Student: The target is NADH dehydrogenase, or possibly one domain of it: MKTLILGAGYAGLATATKLKPTPGLEALLIDQNPYHTFETRLHEAAAHNTPVTLPILPLLRGTGVHFEQASVENVNVDEREVKLKDGRVLTYDKLVVALGSVTNFYRIPGLAEHAAELKQLSDADEIFNFINRVYSSDYQGNRDIVVGGAGLTGVELVTELAQRAEVLSRERGLPPVQIYLVEAGPKILPVLDDALRAKAEKTLRDYGIHILVGHRITSAAADSVTVQTQDGQEQVIPAGKIIWTGGIQARNIVQGEHLEKGPGGRIAVDEYLRAKNYPDVFVIGDMGLALNQEGKPVPTTAQHAGQQGRLTGKNLMRLAKGEPLEPYEPTTLGEFVSLGGLMAVGWMKLPWNQKLAITGGLAHVMKRASEWRWRASID

The starting design is a 64-residue minibinder: MSAEERKFRKNFRQVKELTLKVAEKDKKEPSEEDWIEVGEYTWYFVFGGEMPDEYKDVVRELVS

Where do they meet?

Tutor: Every structure and binding outcome here is a computational prediction, not a measurement. The binder's first two helices and their connecting loop cover a largely hydrophobic site. It includes the target's strand residues F336, M348, L350 and L356, loop residues L333, P351 and W352, and helical residues L362 and M366.

Student: Take K28H/F47L. The binder's loop residue K28 rests on target W352, and F47 in helix 2 grazes target W372. I claim the mutant is a better predicted binder. Agree or disagree?

Tutor: Agree, it is predicted to bind better, and it becomes the parent for further mutations. H28 and L47 keep the same partners, so the contacts don't explain the gain.

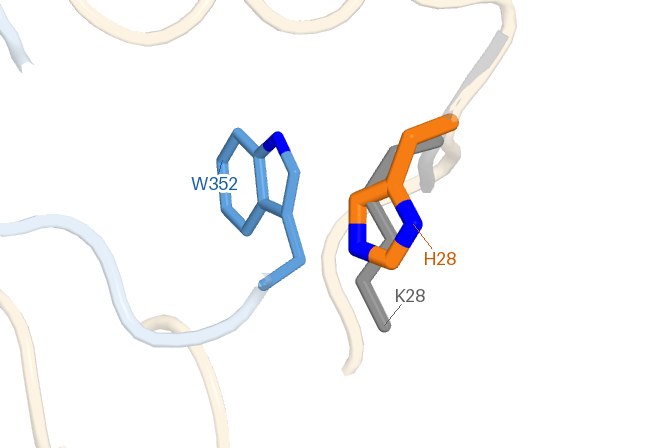
K28H beside target W352, with the old side chain gray, the new one orange and target residues blue. These views use one predicted model apiece and draw its polar contacts as dashes; a bond that most other predictions lack is treated as absent in the text.

Student: E37K/F45T/L47R alters helix 2. E37 touches target P351, L47 brushes W372, and F45 nestles among L333, G334, F336, M348 and M366. How does predicted affinity change?

Tutor: Predicted affinity falls sharply. K37 still touches P351, and R47 skims target A369 and W372. T45 keeps a backbone hydrogen bond to target R373 but packs only against M366. Losing the ring probably matters, though the new charges may contribute.

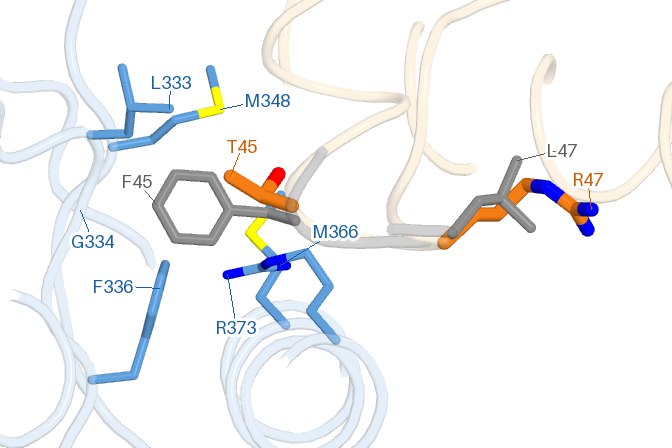
F45T and L47R, with target L333, F336, M348, M366 and R373.

Student: In E17K/H28K/Y44W, E17 in helix 1 has no steady partner, H28 touches target W352, and Y44 in helix 2 meets target L333 and R373. Does the model favour this mutant?

Tutor: It disfavours binding in the model. K17 stays unengaged and K28 touches W352, while W44 adds target Q303 but loses a backbone hydrogen bond to R373. The bulkier ring may fit awkwardly, but no single mutation can be blamed.

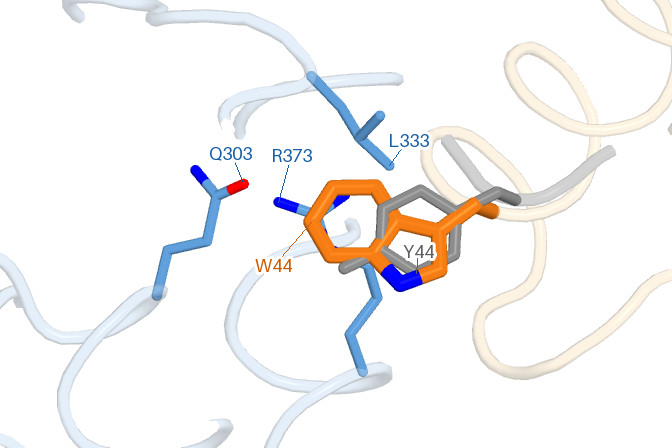
Y44W with target Q303, L333 and R373.

Student: T19R/V22W/F45K replaces F45 in its hydrophobic pocket, plus helix 1 residues T19 and V22, which touch target W352 and L350 respectively. True or false: it is predicted to bind less tightly than the parent.

Tutor: True, far less tightly, and the prediction yields no reliable arrangement of the complex. Putting two charges and a bulky ring against hydrophobic surface is a plausible cause.

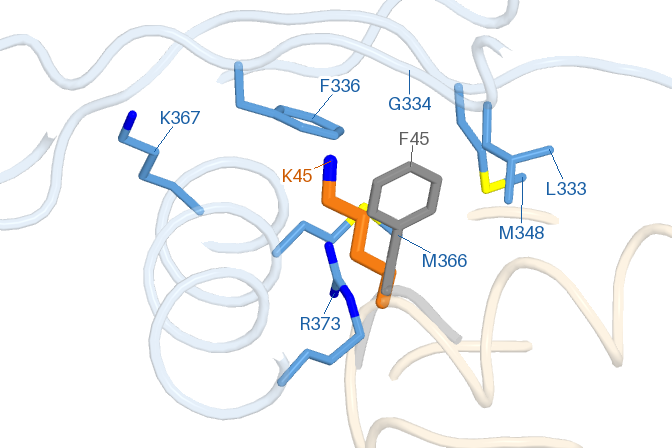
F45K laid onto the parent's pose, with target L333, F336, M348 and M366.

Student: In N11Q/Y41N/V63T, N11 in helix 1 touches target L362, and Y41 in helix 2 lies against target L333, M348 and K349. V63 in helix 3 has no steady contact. The predicted binding consequence?

Tutor: None. It comes out about equal, so the parent stays. Q11 still touches L362, and T63 remains unengaged. N41 touches M348 and hydrogen-bonds to the K349 backbone. Binder E37 gains a salt bridge to K349, while F45 loses its backbone bond to target R373, so gains and losses may cancel.

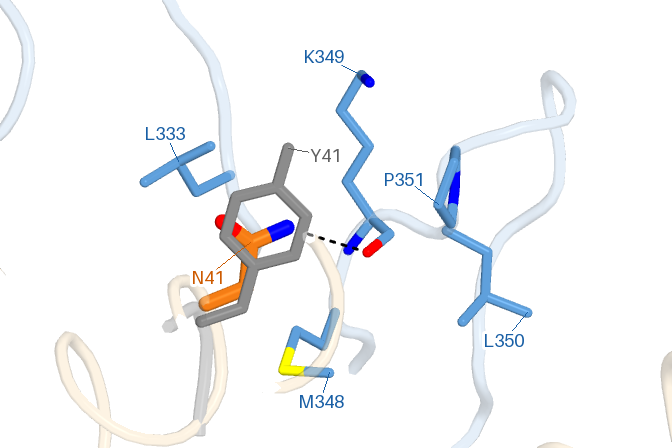
Y41N with target L333, M348 and K349.

Student: In helix 1, Q14 touches target L362 and T19 touches target W352. Does Q14I/T19M make the modelled binder stickier?

Tutor: No, it is predicted to be much less sticky. Both contacts persist, and M19 even adds target L350, so the contacts leave the drop unexplained. Extra hydrophobicity doesn't guarantee a better fit.

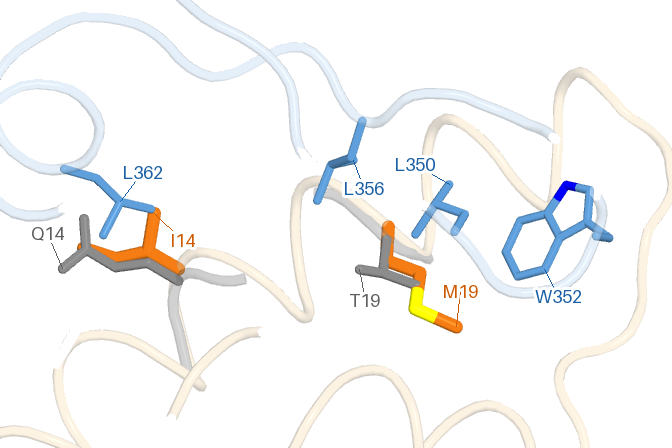
T19M and Q14I, with target L350, W352, L356 and L362.

Student: Y41F removes the hydroxyl from the ring lying against target L333, M348 and K349. I claim it betters the parent's predicted binding. Agree?

Tutor: Disagree; it is predicted to bind far worse. F41 has the same partners, so the cause isn't visible there. Since asparagine is tolerated in N11Q/Y41N/V63T, I infer that this position prefers a polar tip.

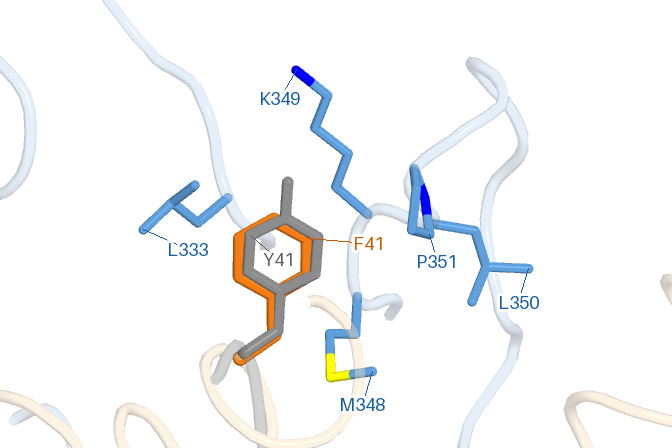
Y41F with target L333, M348 and K349.

Student: K7 in helix 1 only just reaches target V365. Describe the change in predicted affinity from K7F.

Tutor: Predicted affinity holds steady, and the parent is unchanged. F7 settles against V365, a reasonable hydrophobic pairing that seems insufficient by itself.

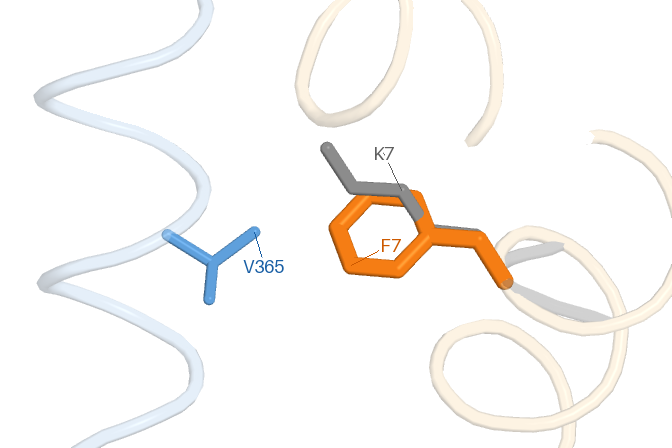
K7F beside target V365.

Student: Y44 leans on target L333 and R373, with a backbone hydrogen bond to the latter. Does Y44E favour or disfavour predicted binding?

Tutor: It is predicted to disfavour binding. E44 keeps L333 and the hydrogen bond but stops packing against R373. An opposite charge apparently can't replace an aromatic ring lying along that arginine.

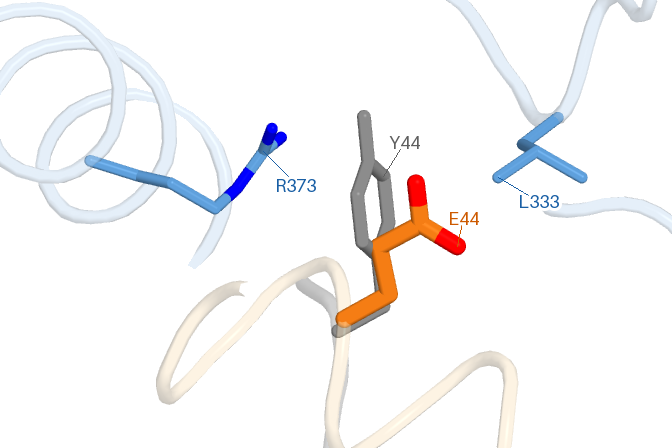
Y44E with target L333 and R373.

Student: Consider K7F/Y41N/V46T. K7 grazes target V365, Y41 meets L333, M348 and K349, and V46 in helix 2 touches V365 and M366. True or false: predicted binding is less tight than the parent's.

Tutor: False; it is predicted to bind more tightly, and becomes the parent. F7 rests on V365, N41 touches M348 and bonds to the K349 backbone, and T46 keeps valine's partners. K7F and Y41N each appear in an earlier neutral mutant, so the gain could come from V46T or from the combination.

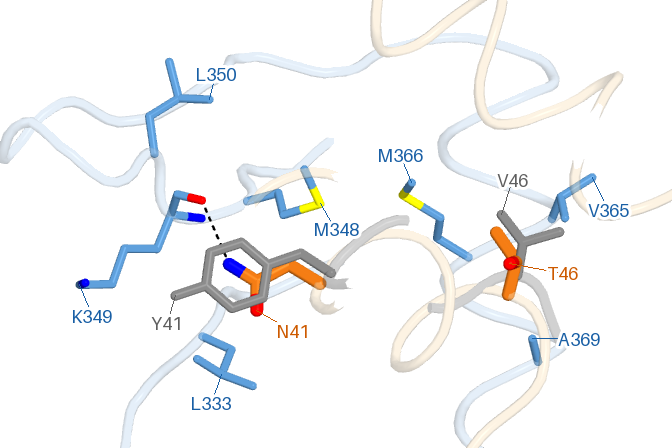
Y41N and V46T, with target M348, K349, V365 and M366.

Student: F45V shrinks the side chain enclosed by target L333, G334, F336, M348 and M366. A verdict on the predicted consequence?

Tutor: Decline, and a large one. V45 retains F336, M348 and M366 but loses L333 and G334, while binder Q14 picks up target L362. This single mutation suggests that the pocket needs the ring's size and shape as well as its hydrophobicity.

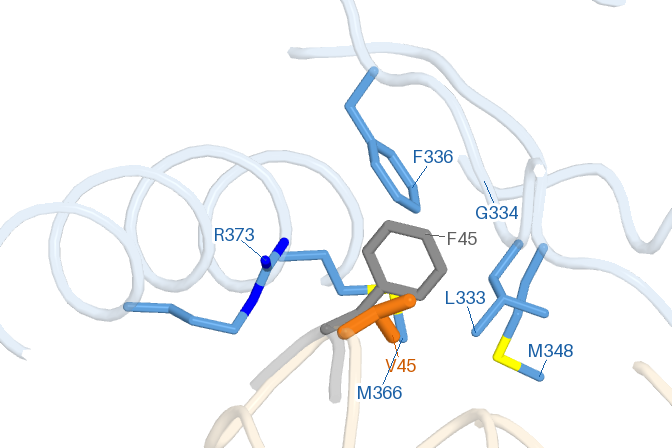
F45V with target L333, G334, F336, M348 and M366.

Student: N41 touches target M348 and bonds to the K349 backbone. Is N41W expected to be stickier?

Tutor: No, less sticky in the prediction. W41 lies against M348 and K349, but the hydrogen bond is gone. Asparagine and tyrosine probably present a polar group here in a way that tryptophan and phenylalanine cannot.

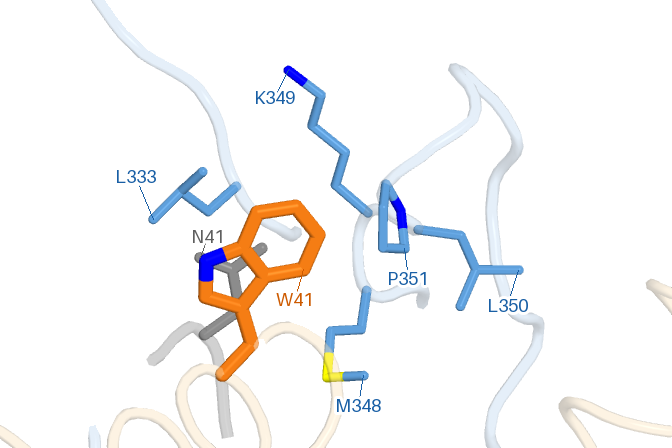
N41W with target M348, K349 and L350.

Student: L47 makes only glancing contact with target W372. I claim L47Y is a better predicted binder than the parent. Agree or disagree?

Tutor: Agree, it is predicted to bind better, and it is the new parent. Y47 packs against target W374, and its backbone hydrogen-bonds to that of target E371. Elsewhere, binder Q14, T19 and Y44 gain target L362, L350 and Q303 respectively, while Y44 stops packing against R373 and T46 leaves M366. The aromatic pairing may help the binder settle a little differently.

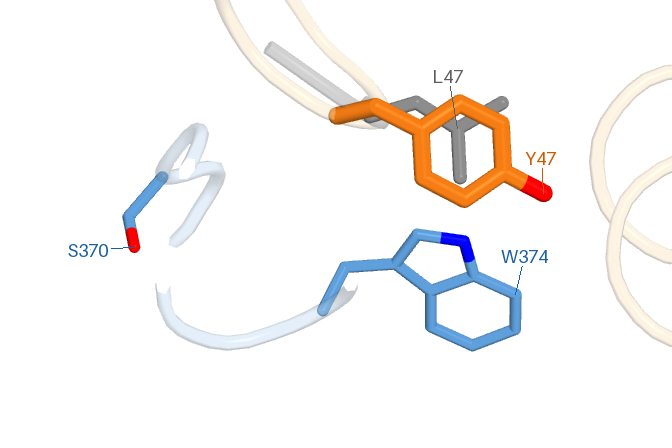
L47Y with target S370 and W374, the old binder laid onto the new pose.

Student: In T19L/Y44V/Y47F, T19 touches target L350 and W352, Y44 touches Q303 and L333, and Y47 engages E371 and W374. What happens to predicted affinity?

Tutor: Predicted affinity falls steeply, with no trustworthy pose to read contacts from. Three hydroxyls and the ring at 44 disappear together, and any of those losses could matter.

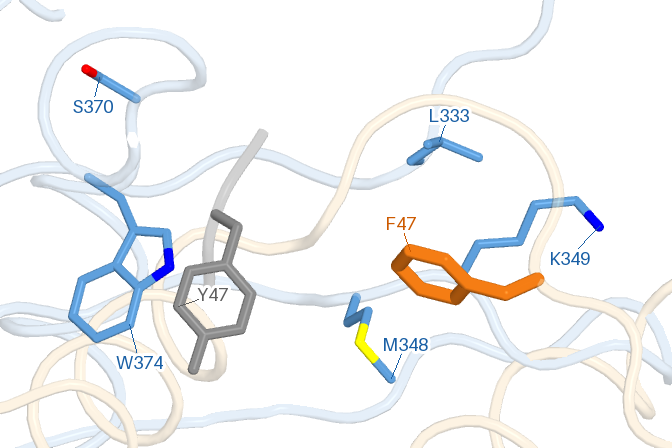
Y47F laid onto the parent's pose, with target residues including S370 and W374.

Student: G49, in the loop after helix 2, lightly brushes target R310 and E371. Does G49M favour or disfavour binding in the model?

Tutor: It disfavours modelled binding. M49 reaches target R373 and F7 gains target W372, but Y47 loses both E371 and W374, and T19 loses L350. Glycine's small size and flexibility may be what lets nearby Y47 sit properly.

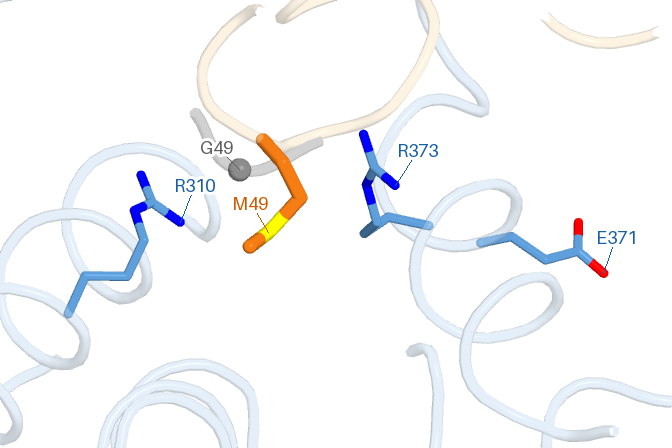
G49M with target R310, E371 and R373.

Student: L18 in helix 1 rests on target L356. True or false: L18W is predicted to bind less tightly than the parent.

Tutor: True, predicted binding is weaker. W18 keeps L356 and adds target I358 and L362, so lost contacts don't account for it. Perhaps the large ring crowds a space that suits leucine.

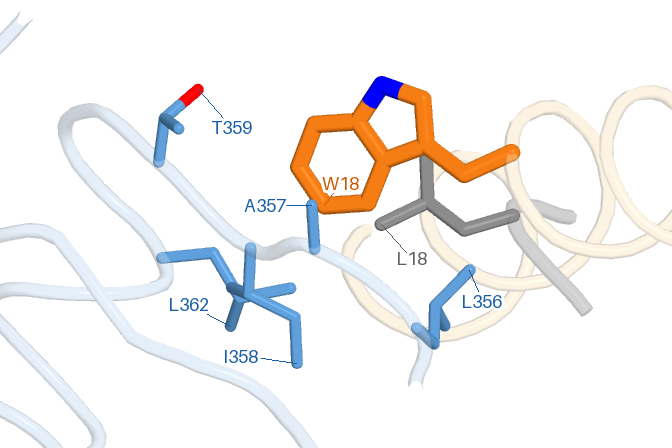
L18W with target L356, I358 and L362.

Student: Which design is best overall?

Tutor: The one carrying K7F/K28H/Y41N/V46T/F47Y relative to the start. It is predicted to bind far better than the starting design, with a confidently modelled interface. Its sequence is: MSAEERFFRKNFRQVKELTLKVAEKDKHEPSEEDWIEVGENTWYFTYGGEMPDEYKDVVRELVS

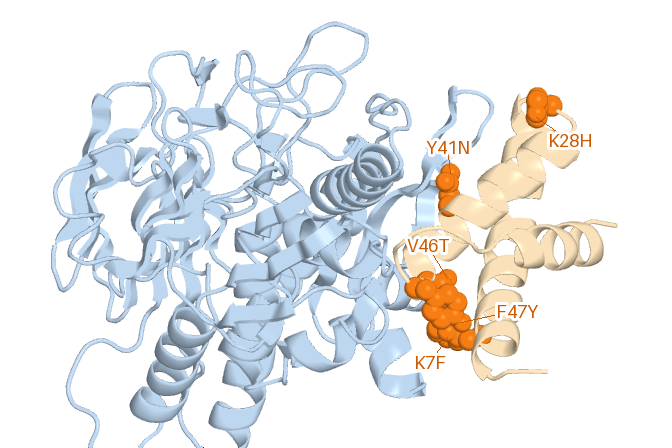
The final complex, with the target pale blue, the binder pale orange and side chains that differ from the start as orange spheres.

Student: So what does this target want from a binder?

Tutor: The predictions favour a well-fitted hydrophobic interface with a few polar links. On helix 2, they favour phenylalanine at 45 for the pocket around target F336, M348 and M366, tyrosine at 44 against L333 and Q303, and tyrosine at 47 against W374. Position 41 seems to want a polar tip, with asparagine bonding to the backbone of target K349 while binder E37 pairs with its charge. Just past the helix, glycine at 49 fares better than methionine.

Along helix 1 and the following loop, the best design keeps L18 on target L356 and surrounds target L350 and W352 with T19, V22, A23, D26, H28 and P30. The binder's F7, H28 and T46 belong to favoured combinations, without evidence that any helps alone.

The predictions argue against shrinking F45, putting glutamate at 44, phenylalanine or tryptophan at 41, or tryptophan at 18. Every mutant replacing T19 also fares far worse, though always alongside other mutations. A larger side chain that touches more of this target often lowers predicted affinity, so the predictions favour fit over bulk.